# Substitutions in a nanobody against a Vibrio ascorbate-specific EIIA

The target was the EIIA component of the ascorbate-specific PTS system from Vibrio, possibly a single domain of it: MNNESQVASLFGKRIKYSDVKLSWDDALEQSIAMLQHDGIVNQHYIEAIRSVTDEIGPYYILTDDLAMPHARPDEGVIAGQGGLSLLICHSPVRFDQEHSAVRAFIGLAAGDSEQHVLTISNLMNWLDSDDAMEKLLSVQNQSELERLVESA

The starting binder was a 125-residue nanobody (VHH): QVQLVESGGGSVQAGGSLRLSCAASGKTFFKPDMGWFRQAPGKEREGVAALYVSIGETYYADSVKGRFTVSLDNAKNTVYLQMNSLKPEDTALYYCAALYLFPGYDLSDVAAYYWGQGTQVTVSA

Predicted structure:
Amino acid sequence: MNNESQVASLFGKRIKYSDVKLSWDDALEQSIAMLQHDGIVNQHYIEAIRSVTDEIGPYYILTDDLAMPHARPDEGVIAGQGGLSLLICHSPVRFDQEHSAVRAFIGLAAGDSEQHVLTISNLMNWLDSDDAMEKLLSVQNQSELERLVESA
Amino acid sequence: QVQLVESGGGSVQAGGSLRLSCAASGKTFFKPDMGWFRQAPGKEREGVAALYVSIGETYYADSVKGRFTVSLDNAKNTVYLQMNSLKPEDTALYYCAALYLFPGYDLSDVAAYYWGQGTQVTVSA
């Protein structure tokens, strides 16, 4: 099985490199807006992410340099839809001074728990392979980012 | 890849205590949330306890609340499950897992992507 084609199809064309410094809110909005533009999530999805963040903190910051914004499937994922978005920021973005700076935002939407598990499994296998995370953070522009994901 | 190795299982009388350990090793690009699951003979695997690493929160199945405690030793990359006041119903194969918790803390709604081999806990009446 070729995991590279599975990951690339999950991202679709929802891949963006940002040269400008973004606020946390701007980065979150851009990451989720790519999913919303493609009809994968509705306007309530980002609101759900914000609501949970207000309650328990920035739960989707996974490590240095990586955040994976997401909410529950029943909080704004359109029925039968799913996918990923990728925003790579040239300048690191901070939620606040107490949390890791982030350059990679991977928006995640899955329509049910089984799809969610498969999506996360495929993504994690890719990010752990062939120094993928290091390569993602080394891209300098949109074209390099697109080529990296397509070869994934 | 993360490798998970459980230890600390064994046999104990009802009312006794055991401490399970889960040593994590290997390369990972992020620190996953960690959880403990168990499977008794003839039953489905069930979530027991979880540690939501990013916010430092812990979650427990109703059947073990007040008796079991999950904790993390960052220096040793080791997760523990302290099991007190053990009952025969706690008899099971216990698994450590690297997982992703959905917001809302529902142990039935998790994505586990690395599993240990399991360690047996047997509680005699």
């Amino acid at each position: 099985m070729n995991n590279e084609s599975q990951v690339a199809s999950l991202f679709g064309k929802r891949i963006k490199y940002s040269d400008v410094k973004l606020s946390w809110d701007d980065a979150l909005e851009q990451s989720i807006a790519m999913l919303q533009h493609d009809g994968i999530v509705n306007q309530h999805y980002i609101e759900a992410i914000r609501s949970v963040t207000d309650e328990i903190g920035p739960y989707y910051i996974l490590t240095d340099d990586l955040a994976m914004p997401h909410a529950r499937p029943d909080e704004g994922v359109i029925a039968g839809q799913g996918g990923l978005s990728l925003l790579i920021c040239h300048s690191p973005v901070r939620f606040d001074q107490e949390h890791s700076a982030v350059r990679a935002f991977i928006g995640l939407a899955a329509g049910d728990s089984e799809q969610h598990v498969l999506t996360i499994s495929n993504l994690m296998n890719w990010l752990d392979s062939d120094d993928a995370m290091e390569k993602l953070l080394s891209v300098q522009n949109q074209s390099e980012l697109e080529r990296l994901v397509e070869s994934a | 890849q993360v490798q998970l190795v459980e230890s600390g299982g064994g046999s104990v009388q009802a009312g006794g205590s055991l401490r399970l350990s889960c040593a994590a090793s290997g390369k990972t690009f992020f620190k996953p949330d960690m959880g403990w699951f168990r499977q008794a003979p003839g039953k489905e695997r069930e979530g027991v306890a979880a540690l939501y690493v990013s916010i430092g929160e812990t979650y427990y199945a109703d059947s073990v609340k007040g008796r079991f405690t999950v904790s993390l030793d960052n220096a040793k990359n080791t997760v523990y499950l302290q099991m007190n006041s053990l009952k025969p119903e706690d008899t099971a194969l216990y698994y450590c897992a690297a997982l992703y918790l959905f917001p809302g803390y529902d142990l039935s709604d998790v994505a586990a992507y690395y599993w240990g081999q399991g360690t047996q806990v047997t509680v005699s009446a």

Numbering runs sequentially along each chain and follows no antibody scheme. All structures were computed, so every binding effect is a prediction rather than a measurement.

The site combined loops and helices. Target residues L62, M68, H70 and I120 formed a largely nonpolar patch, contacted by binder Y100 in CDR3. From the same loop, D109 made a salt bridge with target R72. CDR2 met target I56 and Y59, while CDR1 reached target T63, L66, M124 and L127.

## Y52H

Predicted binding was essentially unchanged by Y52H in CDR2. The tyrosine had only grazed target Y59, and histidine found no lasting partner, so there was probably little to lose at this position. The starting design was retained.

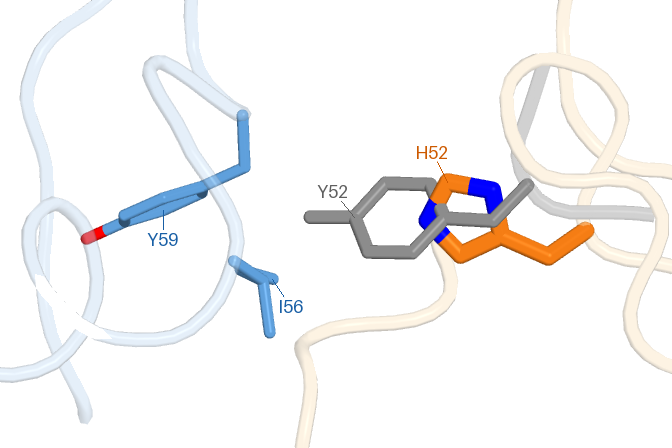
Y52H near target I56 and Y59, with the old side chain gray, the new one orange and target residues blue. Throughout, dashed lines are the polar contacts of just the one model drawn; a bond that most other predictions lack is treated as absent in the text.

## Y100I

With Y100I in CDR3, predicted affinity increased. Tyrosine had rested against target L62, M68, H70 and I120 and hydrogen-bonded to H70. Isoleucine kept only the packing with H70 and I120, while binder V2, S54 and Y113 gained contacts. Burying a hydroxyl means stripping away its water, and in this greasy patch the hydrogen bond may not have repaid that cost. This candidate became the best design so far.

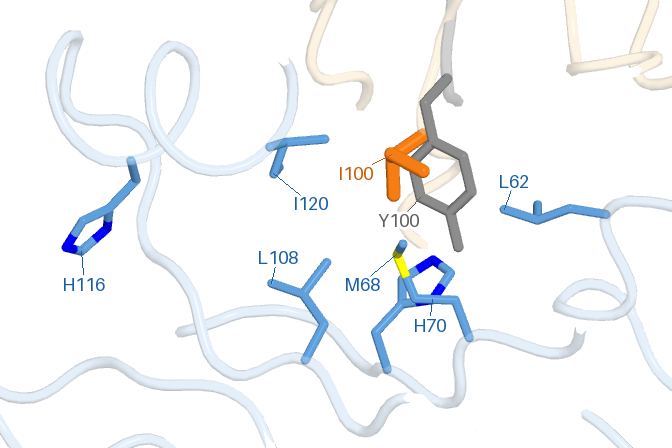
Y100I among target L62, M68, H70 and I120.

## I100L

Exchanging the new isoleucine for leucine, I100L, made no appreciable difference to predicted binding. Leucine reached target L62 and M68 as well as H70 and I120. Either aliphatic shape apparently suited the patch, and touching more residues brought no advantage in itself. Binder I100 stayed.

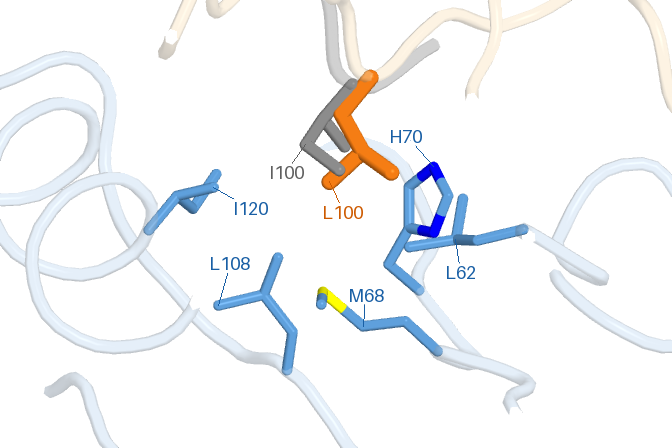
I100L among target L62, M68, H70 and I120.

## K31Q, L101W and Y113M

The candidate combining K31Q in CDR1 with L101W and Y113M in CDR3 was predicted to bind worse and was dropped. Tryptophan spread over target H70, R72, P73 and H116 but lacked leucine's backbone hydrogen bond to H70. Methionine kept target I120 while losing S121 and M124, and glutamine gave up lysine's faint contact with target L62 and T63. Any of these losses could have contributed.

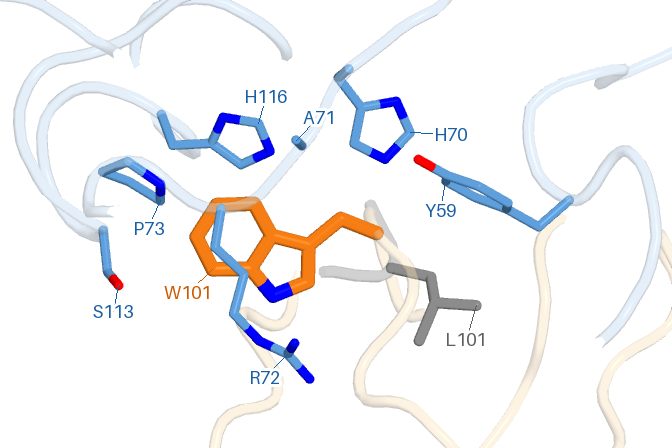
L101W beside target H70, R72, P73 and H116.

## L101R, F102D and Y114W

Together, the CDR3 substitutions L101R, F102D and Y114W had a neutral predicted effect. Arginine lay against target Y59, without the former backbone bond to H70. Aspartate traded phenylalanine's packing along target H70 to P73 for a hydrogen bond to H116. Tryptophan still met target M124 and N125 but no longer bonded to their backbone. Gains and losses may have cancelled, and none of these substitutions was kept.

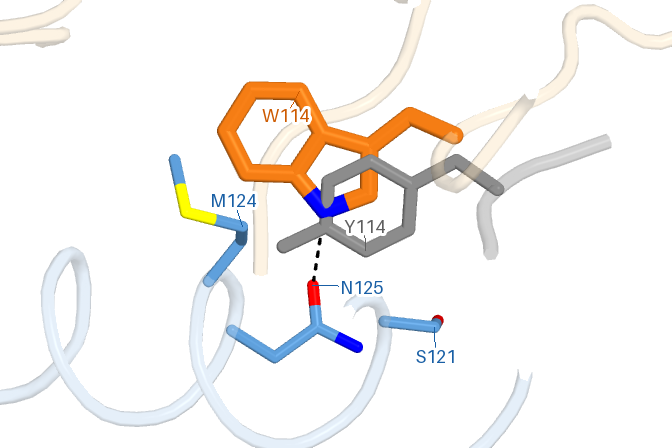
Y114W beside target S121, M124 and N125.

## I100F and P103A

Predicted affinity held about level with I100F and P103A in CDR3, so neither was adopted. Phenylalanine extended isoleucine's contacts to target L62, M68, L108 and M124, while alanine kept target Y59 but lost V52. The patch seemed to have room for a ring. That pointed to the hydroxyl as tyrosine's likelier drawback, although the accompanying alanine blurred the comparison.

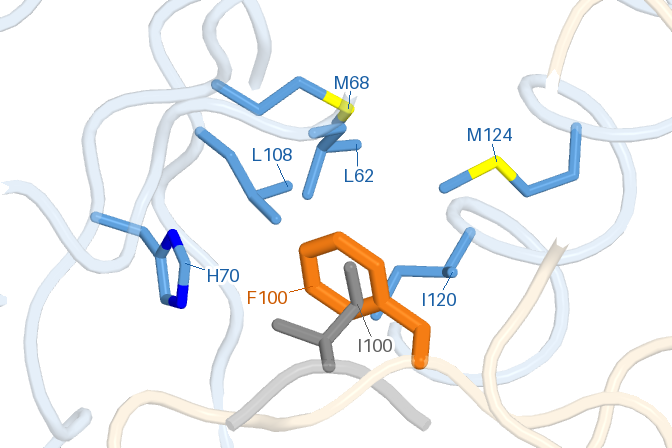
I100F among target L62, M68, H70, L108, I120 and M124.

## K27Q

K27Q in CDR1 was expected neither to help nor to hurt. Lysine's salt bridge with target D131 disappeared, and glutamine merely brushed target D128. Water competes strongly for charged groups, which may explain why the bridge seemed dispensable. The best design so far kept its lysine.

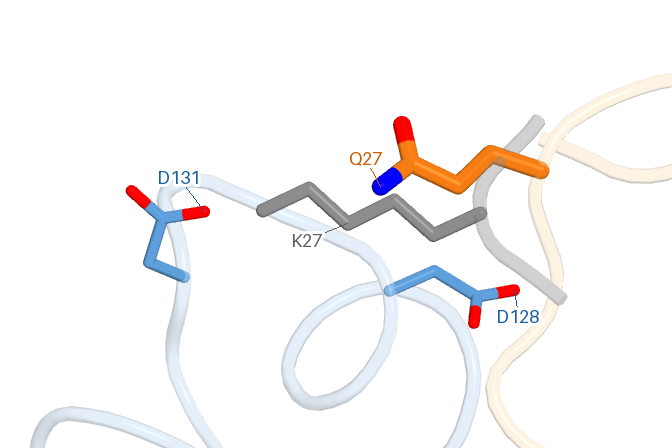
K27Q near target D128 and D131.

## F30Y and I100Y

Placing tyrosines in CDR1 and CDR3, through F30Y and I100Y, reduced predicted binding. Binder residue 30 kept target M124 but lost L66 and L127. The restored binder Y100 hydrogen-bonded to target H70 and the M68 backbone. Both substitutions brought hydroxyls to mostly nonpolar surfaces, consistent with the earlier reading of position 100, though their effects could not be separated. Both were discarded.

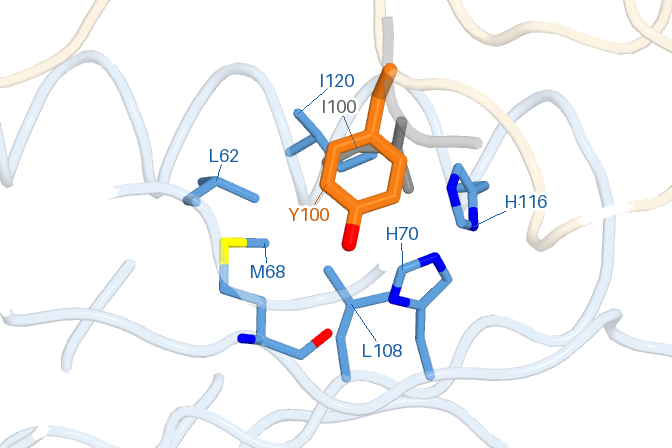
I100Y among target L62, M68, H70 and I120.

## K27R

The conservative CDR1 substitution K27R left predicted affinity about where it was. The salt bridge moved from target D131 to D128, where arginine also packed and bonded to the backbone. With lysine, glutamine and arginine faring alike, this position appeared tolerant of different polar side chains. Lysine remained.

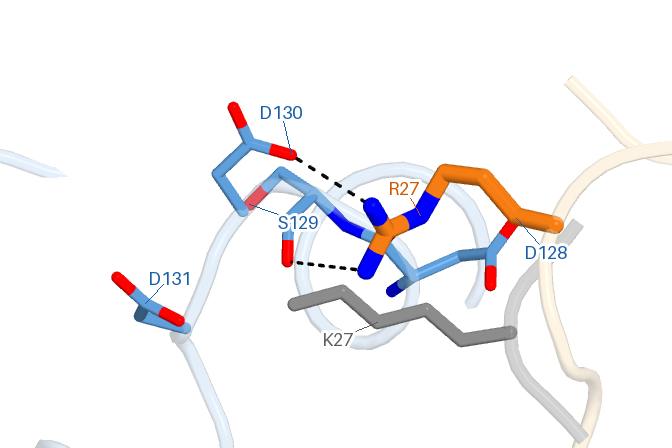
K27R near target D128, S129, D130 and D131.

## Y105R and Y114F

The predicted effect of Y105R and Y114F, both in CDR3, was positive, and the pair was carried forward. Phenylalanine gave up tyrosine's hydrogen bonds to target M124 and N125 but lay along the helix at S121, M124 and N125. Binder residue 105 had no persistent partner before or after. A better-seated ring was a plausible explanation, but an indirect contribution from arginine could not be excluded.

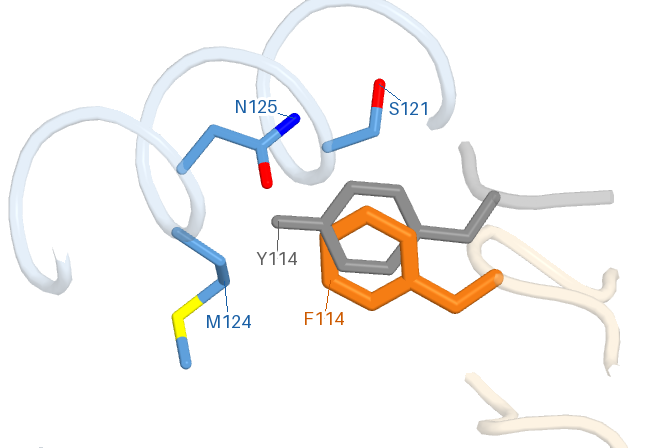
Y114F beside target S121, M124 and N125.

## K27H and P103E

Pairing K27H in CDR1 with P103E in CDR3 produced no real shift in predicted binding. Histidine kept a backbone hydrogen bond to target D128 and added further contact there. Glutamate lost proline's contact with target Y59 and formed a salt bridge with R72, but also approached target E75. Repulsion from that like charge may have offset the attraction. Neither substitution was retained.

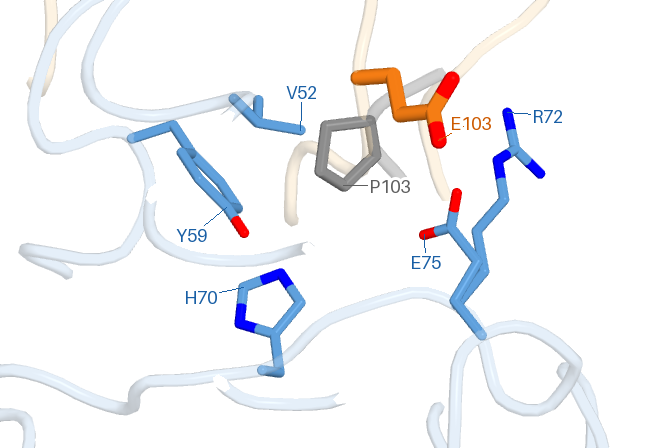
P103E near target V52, Y59, R72 and E75.

## P32G

The candidate carrying P32G in CDR1 was predicted to bind about as well as the best design so far and did not replace it. Proline had skimmed target L62, whereas glycine made a main-chain hydrogen bond with the L62 backbone. The cost of ordering a more flexible loop may have absorbed any benefit.

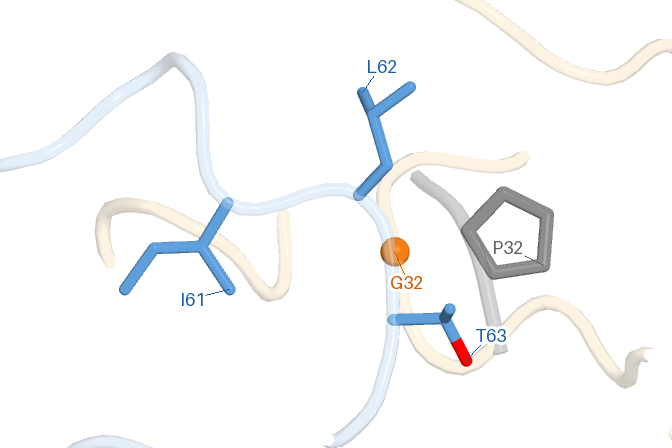
P32G beside target I61, L62 and T63.

## A112L and Y113F

Predicted affinity decreased sharply with the neighboring CDR3 substitutions A112L and Y113F, which were rejected. Leucine made only glancing contact with target V117 and S121. Phenylalanine kept target I120 and S121, adding M124 and a backbone hydrogen bond to S121. Elsewhere, binder Q1 lost target N125 and binder L101 lost target Y59. These modest changes did not explain so large a decline.

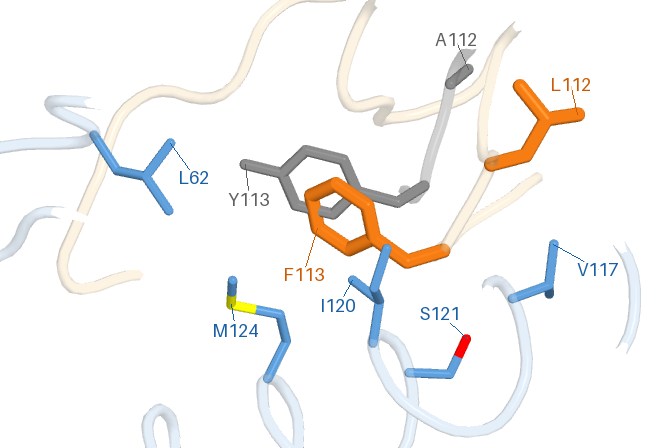
Y113F and A112L near target V117, I120, S121 and M124.

## D33F

D33F in CDR1 was expected to hurt binding and was set aside. Aspartate had been at the fringe of target Y59, and phenylalanine made no stable contact. Binder F29 lost its backbone bond to target T63, while binder F30 and S54 lost packing with target M124 and Y59, respectively. The bulky ring may have disturbed the surrounding loops.

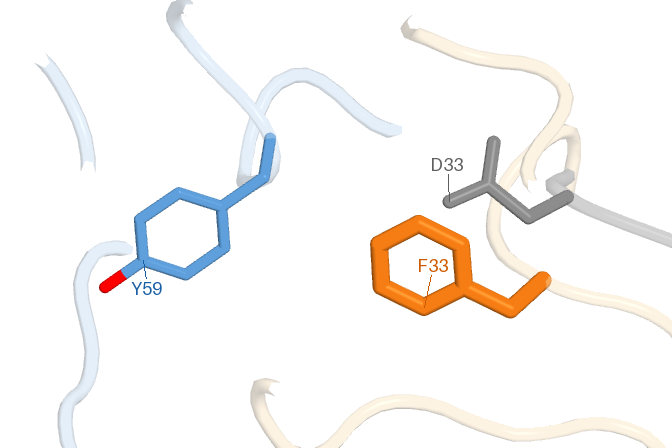
D33F near target Y59.

## P103G

Predicted binding improved with P103G in CDR3, which joined the best design so far. Proline had pressed against target V52 and Y59, whereas glycine made only light contact with V52, I56 and R72. Its neighbors gained, however: binder L101 reached target I56, and binder F102 added target A71 and R72. Glycine's backbone freedom probably let the loop settle more favorably. Alanine and glutamate, each tried with another substitution, had shown no such benefit.

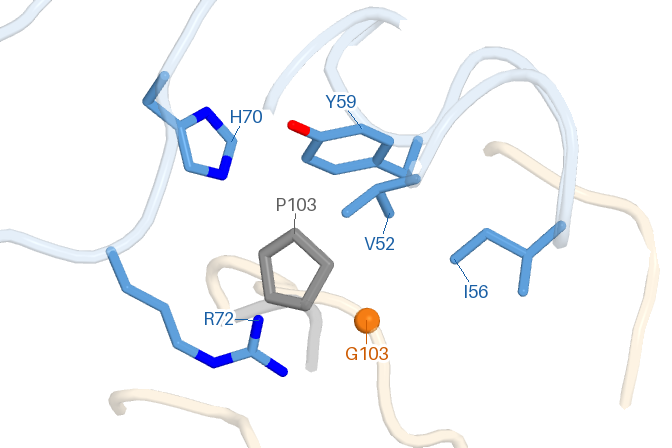
P103G near target V52, I56, Y59 and R72.

## Y52I, L101I and D106T

Y52I in CDR2, with L101I and D106T in CDR3, left predicted binding much the same, and the set was not kept. Binder I52 gained packing against target Y59. Binder I101 lost leucine's contacts with target I56 and Y59 and its backbone bond to H70, while threonine scarcely reached target R72. The gain in CDR2 may simply have balanced the loss in CDR3.

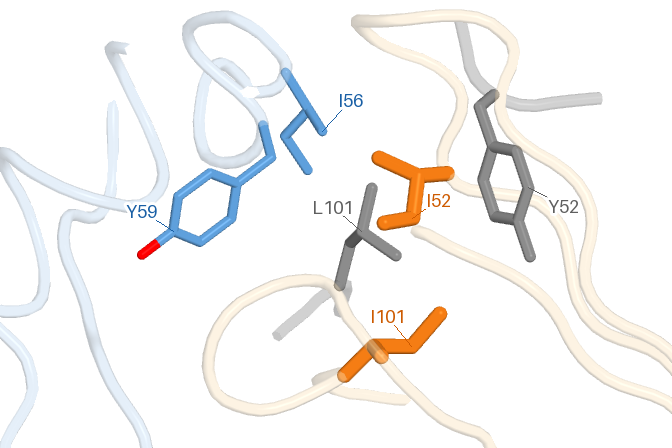
L101I and Y52I near target I56 and Y59.

## Y52I, E57R and L101I

When Y52I and L101I came with E57R in CDR2, the candidate was predicted to bind better, and all three were kept. The isoleucines behaved as before. Arginine leaned on target I56, where glutamate had made no regular contact, and binder S54 gained a hydrogen bond to the target P58 backbone and packing with I61. Comparison with the previous candidate suggested that E57R mattered, perhaps through arginine's long aliphatic stem, but the two also differed at binder position 106.

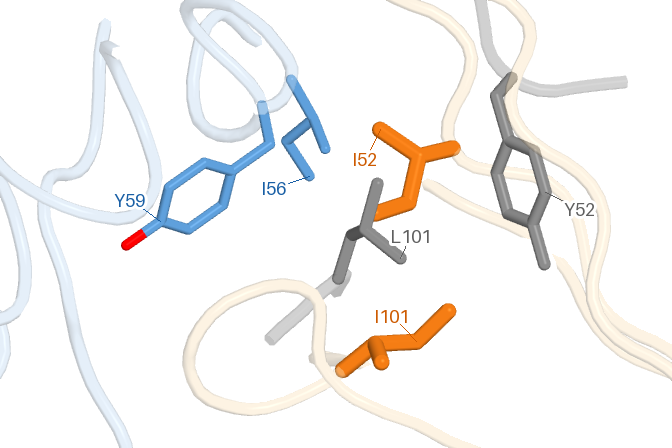
L101I and Y52I beside target I56 and Y59.

## The resulting design

The best design overall carried Y52I, E57R, Y100I, L101I, P103G, Y105R and Y114F. It was predicted to bind far better than the start, and its interface was modeled with confidence.

Its sequence was: QVQLVESGGGSVQAGGSLRLSCAASGKTFFKPDMGWFRQAPGKEREGVAALIVSIGRTYYADSVKGRFTVSLDNAKNTVYLQMNSLKPEDTALYYCAALIIFGGRDLSDVAAYFWGQGTQVTVSA

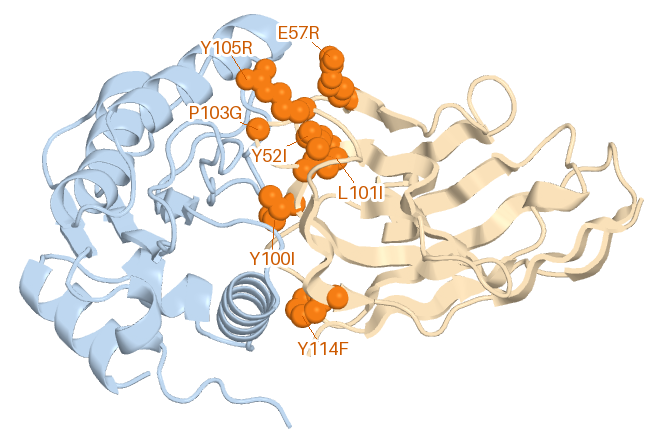
The whole final complex, with the target pale blue, the binder pale orange and side chains that differ from the start as orange spheres.

## What this target wants from a binder

The predictions favored a nonpolar side chain at binder position 100, facing target H70, L108 and I120, with isoleucine and leucine about equal. They also favored glycine at 103, next to binder F102 on the target's R72 loop. These preferences had the clearest support because they came from single substitutions.

In the final model, aromatic binder residues F30, Y113 and F114 covered the target helix around M124. Binder I52, I55 and R57 supplied aliphatic surface against target I56 to Y59. Charges were complementary, with binder D109 paired to target R72 and binder R105 now paired to target E75. The individual worth of these contacts remained uncertain.

The predictions argued against tyrosine at binder position 100, phenylalanine at 33, the combination of K31Q, L101W and Y113M, and especially A112L with Y113F. Varying position 27 offered little. Overall, they favored matching side chains to the local chemistry and letting loops settle, while extra contacts or hydrogen bonds alone were no assurance of better predicted binding.